Engineer: The target is a colicin D domain-containing protein from Mycobacterium persicum, possibly just one domain of it.

Target sequence: MERKYYHAKDFGVTDSRGRAGFDAFDRAVKQVVNDPATMHIQGTYRGQPAIIDYNPKSGLCVIQTPDGRFISGWRLNYEQAAYVLNEGKLGGD

Starting 70-residue minibinder: SPVRRRYVREVRRLLRRAEAKFAARGEPGRPLRPFARAVFNQFARQIRSSPDPERVARTAVDVFLDILSR

In silico complex, binder last:
Amino acid sequence: MERKYYHAKDFGVTDSRGRAGFDAFDRAVKQVVNDPATMHIQGTYRGQPAIIDYNPKSGLCVIQTPDGRFISGWRLNYEQAAYVLNEGKLGGD
Amino acid sequence: SPVRRRYVREVRRLLRRAEAKFAARGEPGRPLRPFARAVFNQFARQIRSSPDPERVARTAVDVFLDILSR
Repeated sequence: MERKYYHAKDFGVTDSRGRAGFDAFDRAVKQVVNDPATMHIQGTYRGQPAIIDYNPKSGLCVIQTPDGRFISGWRLNYEQAAYVLNEGKLGGD
Repeated sequence: SPVRRRYVREVRRLLRRAEAKFAARGEPGRPLRPFARAVFNQFARQIRSSPDPERVARTAVDVFLDILSR
């Protein structure tokens, strides 16, 4: 969570960097992962096996290891979303 | 699969209505068309592989109604 906190605003988290903000970001990420509209795609992130959780209503994406550890997340643009949906791939910073 | 065929029929109908709406507004829907197709194809894949394809199809229709309401 902490290393990726600069993405938290995409998830609606505006708290200052700190425990409250990290907890809010963690909750928002879990809310996306558990949303019924979220697609769970077995694919790759930067060439490594990953689960890509993409919500087509919000545009939010969460990337996890195959064993469920958070890697990153942000709001995808249409090109990134199409690449995920068509190819199962996402290669971003 | 009867669930998949019903899903395809329903979404095709929604897409036709959306195209008419966008054309009437002078917006032929160019930026959303490839995205909507990708979403459609991914849900169609998930209906085929899901243990509960009816639930996936209902979710997919809800997603399309939201996307197309914009």

Where is the site?

Analyst: It spans the target's strand residues Y54 and M39 to I41, loop residues including A37, P56 and K57, and a helical stretch from Y78 to N86. Binder helices 2 and 3 face it. Every structure and outcome here is a computed prediction, with no affinity measured.

Engineer: What happens with binder mutations F to N at position 43, Q to D at 46 and V to A at 63?

Analyst: F43 rests on target M39, Q46 grazes M39 to I41, and V63 meets P56 and K57. Predicted affinity is much lower, and no reliable complex emerges. Losing two hydrophobic contacts may be responsible.

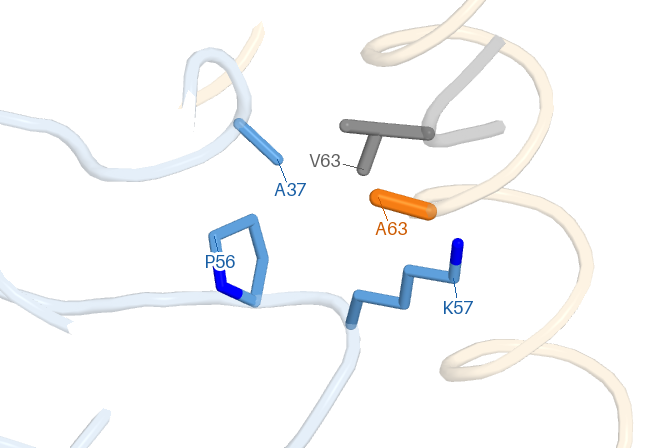
V to A at position 63 near target A37, P56 and K57, with the old side chain gray, the new orange and target residues blue. Dashes in these pictures mark polar contacts in a single prediction; the description keeps to bonds found in a majority of the models.

Engineer: And F to W at 35, A to R at 57 and T to V at 59?

Analyst: F35 lies against target Y54, P56, Y78 and A81, T59 touches A37, and binder A57 has no stable partner. Predicted affinity is higher, making this the current lead, with all three mutations kept. W35 hydrogen-bonds to Y54 while covering P56 and Y78, V59 stays on A37, and binder R57 remains unengaged. Binder Q46 also settles onto M39. Tryptophan's broad ring and NH donor plausibly help, though their contribution isn't isolated.

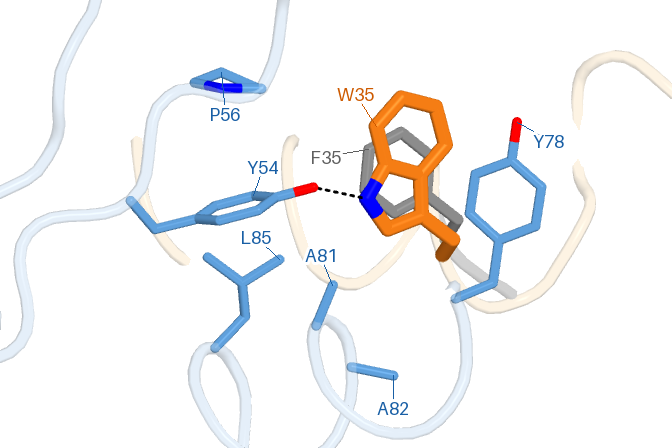
F to W at position 35 near target Y54, P56 and Y78.

Engineer: From that lead, R to Q at 33, A to M at 38 and F to Q at 43?

Analyst: R33 has no steady contact, A38 sits against target A82 and L85, and F43 now covers M39 and P56. Predicted affinity is far lower. M38 additionally reaches Y78 and N86, but Q43 only brushes M39, so losing the ring may outweigh the added reach.

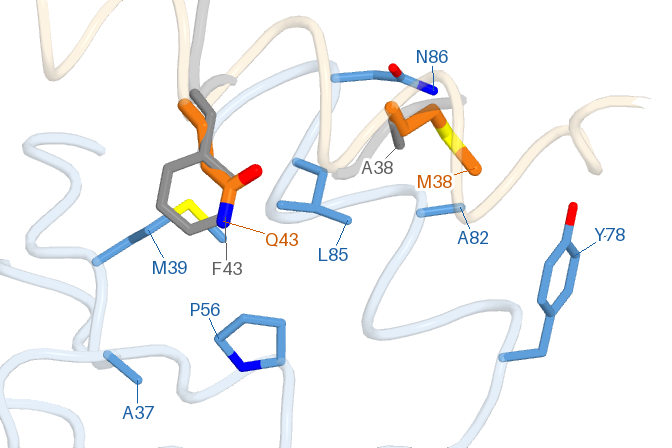
A to M at position 38 and F to Q at 43 near target M39, A82 and L85.

Engineer: What about V to F at 39, Q to Y at 46 and D to E at 66?

Analyst: These touch target P56, M39 and K57, respectively. The variant has much lower predicted affinity and no dependable placement. Two added rings might crowd the interface.

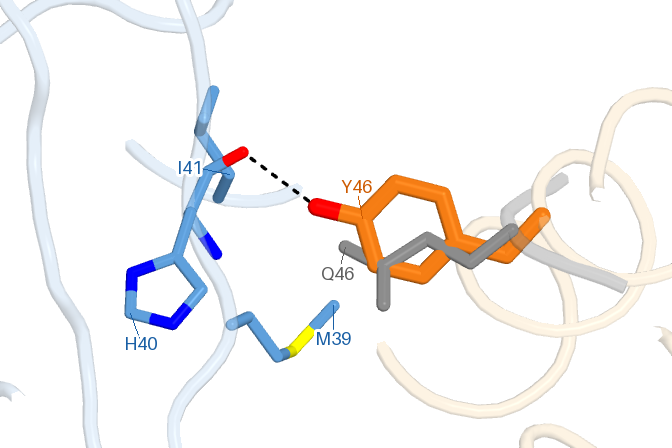
Q to Y at position 46 near target M39, H40 and I41.

Engineer: R to E at 33, R to V at 55 and D to P at 62?

Analyst: R33 is unengaged, R55 skims target P36, and D62 forms a salt bridge with K57. Predicted affinity is lower. None of the replacements holds a contact. Proline removes the charge pair and may also distort helix 3.

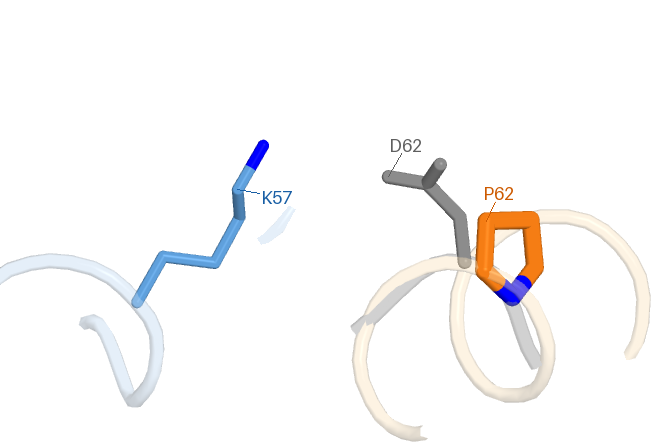
D to P at position 62 near target K57.

Engineer: A to S at 38, V to F at 39 and D to E at 66?

Analyst: A38 meets target A82 and L85, V39 meets P56, and D66 meets K57. Predicted affinity is far lower, with no convincing complex. Both variants carrying F39 and E66 behave this way. The bulky ring is a reasonable suspect, but the two aren't separated.

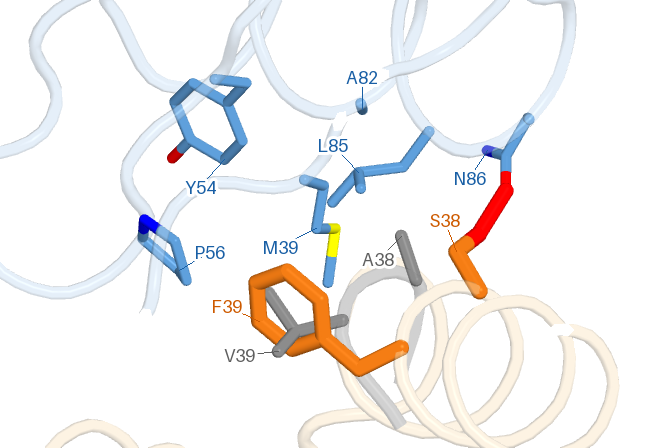
V to F at position 39 and A to S at 38 near target P56, A82 and L85.

Engineer: How about F to L at 43, Q to A at 46 and V to T at 59?

Analyst: F43 spans target M39 and P56, Q46 touches M39, and V59 touches A37. The result is much lower predicted affinity. L43 keeps only M39, A46 loses contact, and T59 meets P36 and A37. Binder R45 also loses its hydrogen bond to L85's backbone, although Q42 gains one. Shorter side chains probably cover M39 less well.

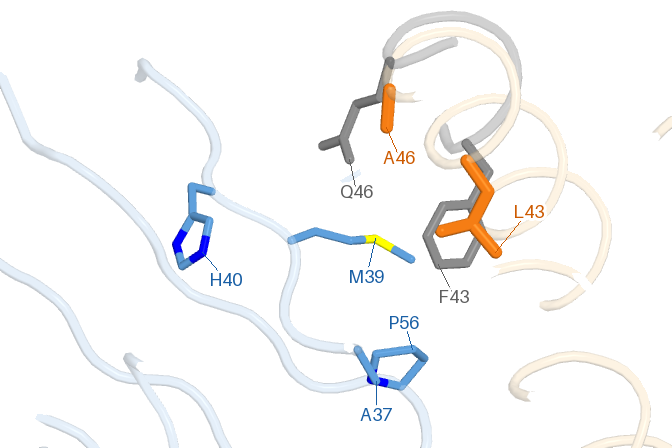
F to L at position 43 and Q to A at 46 near target M39 and P56.

Engineer: W to I at 35, F to I at 43 and V to L at 63?

Analyst: W35 bonds to target Y54 and covers P56 and Y78, F43 spans M39 and P56, and V63 meets P56 and K57. Predicted affinity is much lower. I35 contacts only the target helix, and I43 keeps only M39. L63 retains its partners, but binder D62 and R70 lose their bonds to K57. Branched aliphatic side chains seem poor substitutes for these rings.

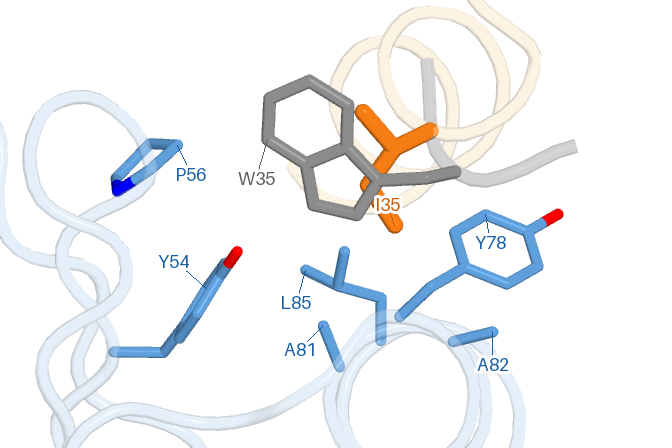
W to I at position 35 near target Y54, P56 and Y78.

Engineer: R to Q at 45 alone?

Analyst: R45 hydrogen-bonds to the backbone of target L85. With glutamine, predicted affinity is lower. Q45 holds no contact, suggesting that arginine's length and donor groups are needed to reach that backbone.

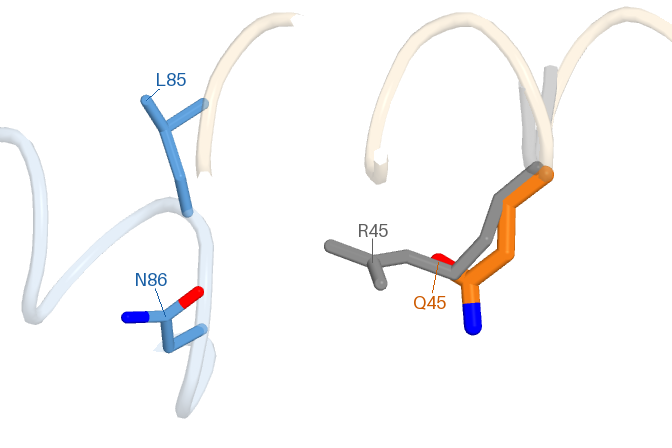
R to Q at position 45 near target L85 and N86.

Engineer: R to D at 33, A to I at 38 and D to I at 66?

Analyst: R33 has no stable partner, A38 faces target A82 and L85, and D66 lies on K57. Predicted affinity is far lower, and the placement is unreliable. Isoleucine may crowd position 38, but there are no trustworthy contacts to confirm it.

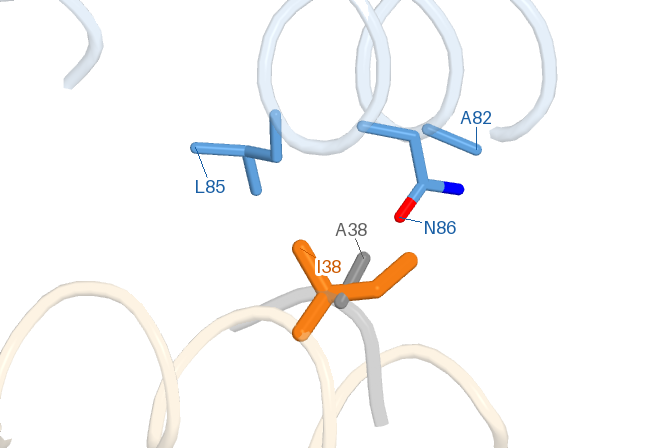
A to I at position 38 near target A82, L85 and N86.

Engineer: W to F at 35, R to D at 45 and Q to G at 46?

Analyst: W35 bonds to target Y54, R45 bonds to L85, and Q46 rests on M39. Here predicted affinity is much lower. F35 still packs broadly but lacks the hydrogen bond, while D45 and G46 hold no contacts. The lost bonds likely matter, and glycine may loosen the helix.

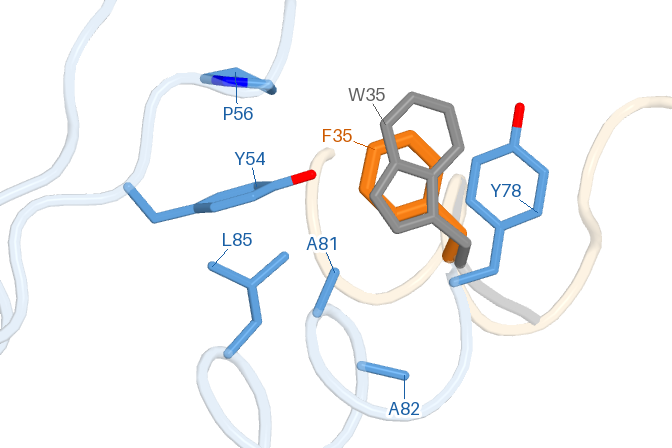
W to F at position 35 near target Y54, P56 and Y78.

Engineer: W to L at 35, V to I at 39 and V to I at 63?

Analyst: All three touch target P56, with W35 also on Y54 and Y78, and V63 on K57. This variant's predicted affinity is lower. L35 leaves Y54 and P56, I39 adds M39 and L85, and I63 trades K57 for A37. The extra packing apparently doesn't make up for the lost contacts.

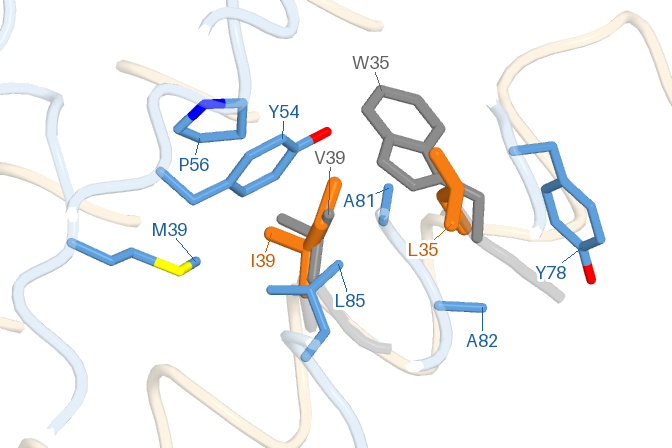
W to L at position 35 and V to I at 39 near target Y54, P56 and L85.

Engineer: F to Y at 43?

Analyst: F43 covers target M39 and P56. Predicted affinity is essentially unchanged, so the current lead stays. Y43 keeps both contacts and adds a hydrogen bond to A37's backbone. The ring seems to be what counts, with the new bond perhaps only repaying the hydroxyl's loss of water.

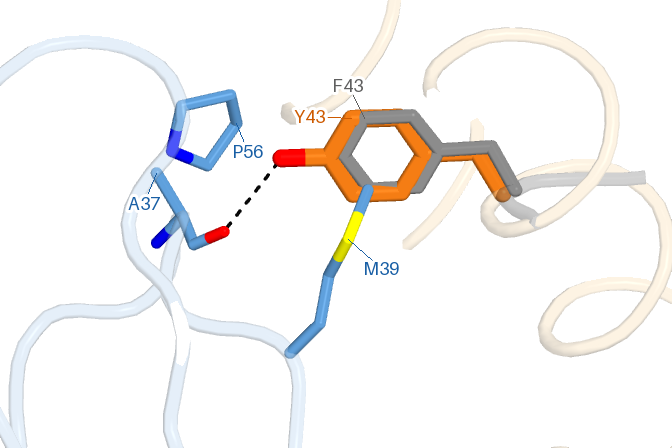
F to Y at position 43 near target A37, M39 and P56.

Engineer: Q to Y at 42?

Analyst: Q42 nestles among target M39, I41 and L85. Tyrosine gives far lower predicted affinity. It keeps M39 and bonds to H40's backbone, but leaves I41 and L85, while binder F43, R45 and Q46 each lose a contact. The rigid ring probably displaces its neighbours.

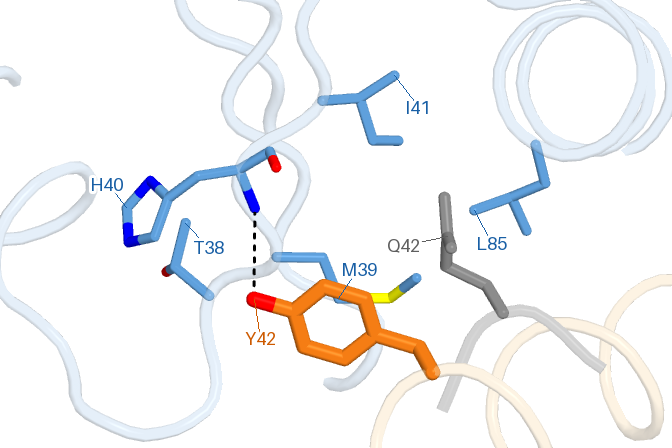
Q to Y at position 42 near target M39, H40, I41 and L85.

Engineer: R to Y at 33, R to V at 45 and D to R at 66?

Analyst: R33 is unengaged, R45 bonds to target L85, and D66 lies against K57. Predicted affinity is much lower. Y33 and V45 hold no contacts, R66 puts positive charge beside K57, and binder D62 loses its salt bridge. Repulsion plausibly compounds the missing L85 bond.

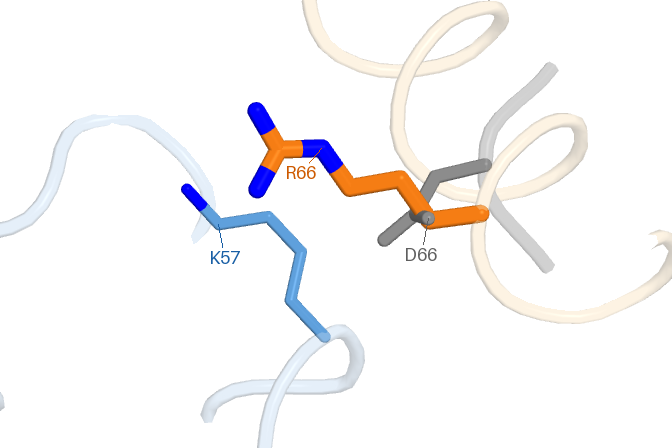
D to R at position 66 near target K57.

Engineer: D to F at 66?

Analyst: D66 lies against target K57 without a salt bridge. With phenylalanine, predicted affinity is higher, and this becomes the current lead. F66 packs against K57, possibly benefiting from a ring beside lysine's hydrocarbon stem and charged tip. Binder R70 switches its hydrogen bond from K57's backbone to Y78, and V39 regains L85, although F43 leaves P56 and Q46 leaves M39.

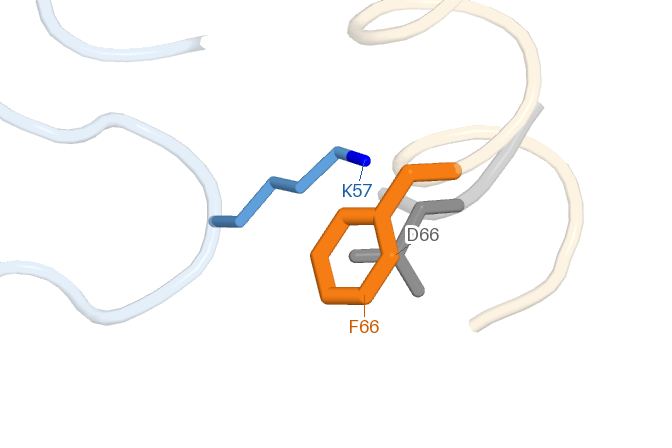
D to F at position 66 near target K57.

Engineer: Which design is best overall?

Analyst: The one carrying W35, R57, V59 and F66. Its predicted affinity is far higher than the start's, and its modelled interface is confident.

Final sequence: SPVRRRYVREVRRLLRRAEAKFAARGEPGRPLRPWARAVFNQFARQIRSSPDPERVRRVAVDVFLFILSR

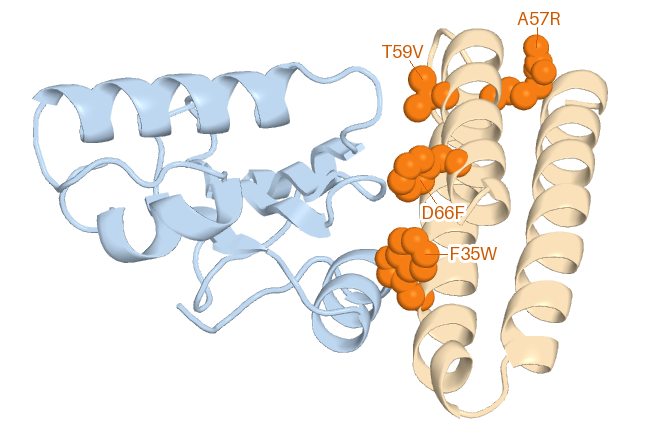
The final complex, with the target pale blue, the binder pale orange and side chains changed from the start as orange spheres.

Engineer: So what does this target want from a binder?

Analyst: On helix 2, the predictions favor tryptophan at 35 for target Y54, P56 and Y78, glutamine at 42 among M39, I41 and L85, an aromatic ring at 43 on M39, and arginine at 45 for L85's backbone. On helix 3, they favor aspartate at 62 and phenylalanine at 66 around K57. Compact hydrophobic residues appear to suit 38, 39 and 63, though that evidence comes from combined mutations. The predictions argue against tyrosine at 42 and shortening 45, and more tentatively against losing the rings at 35 or 43, a ring at 39, proline at 62 and positive charge beside target K57.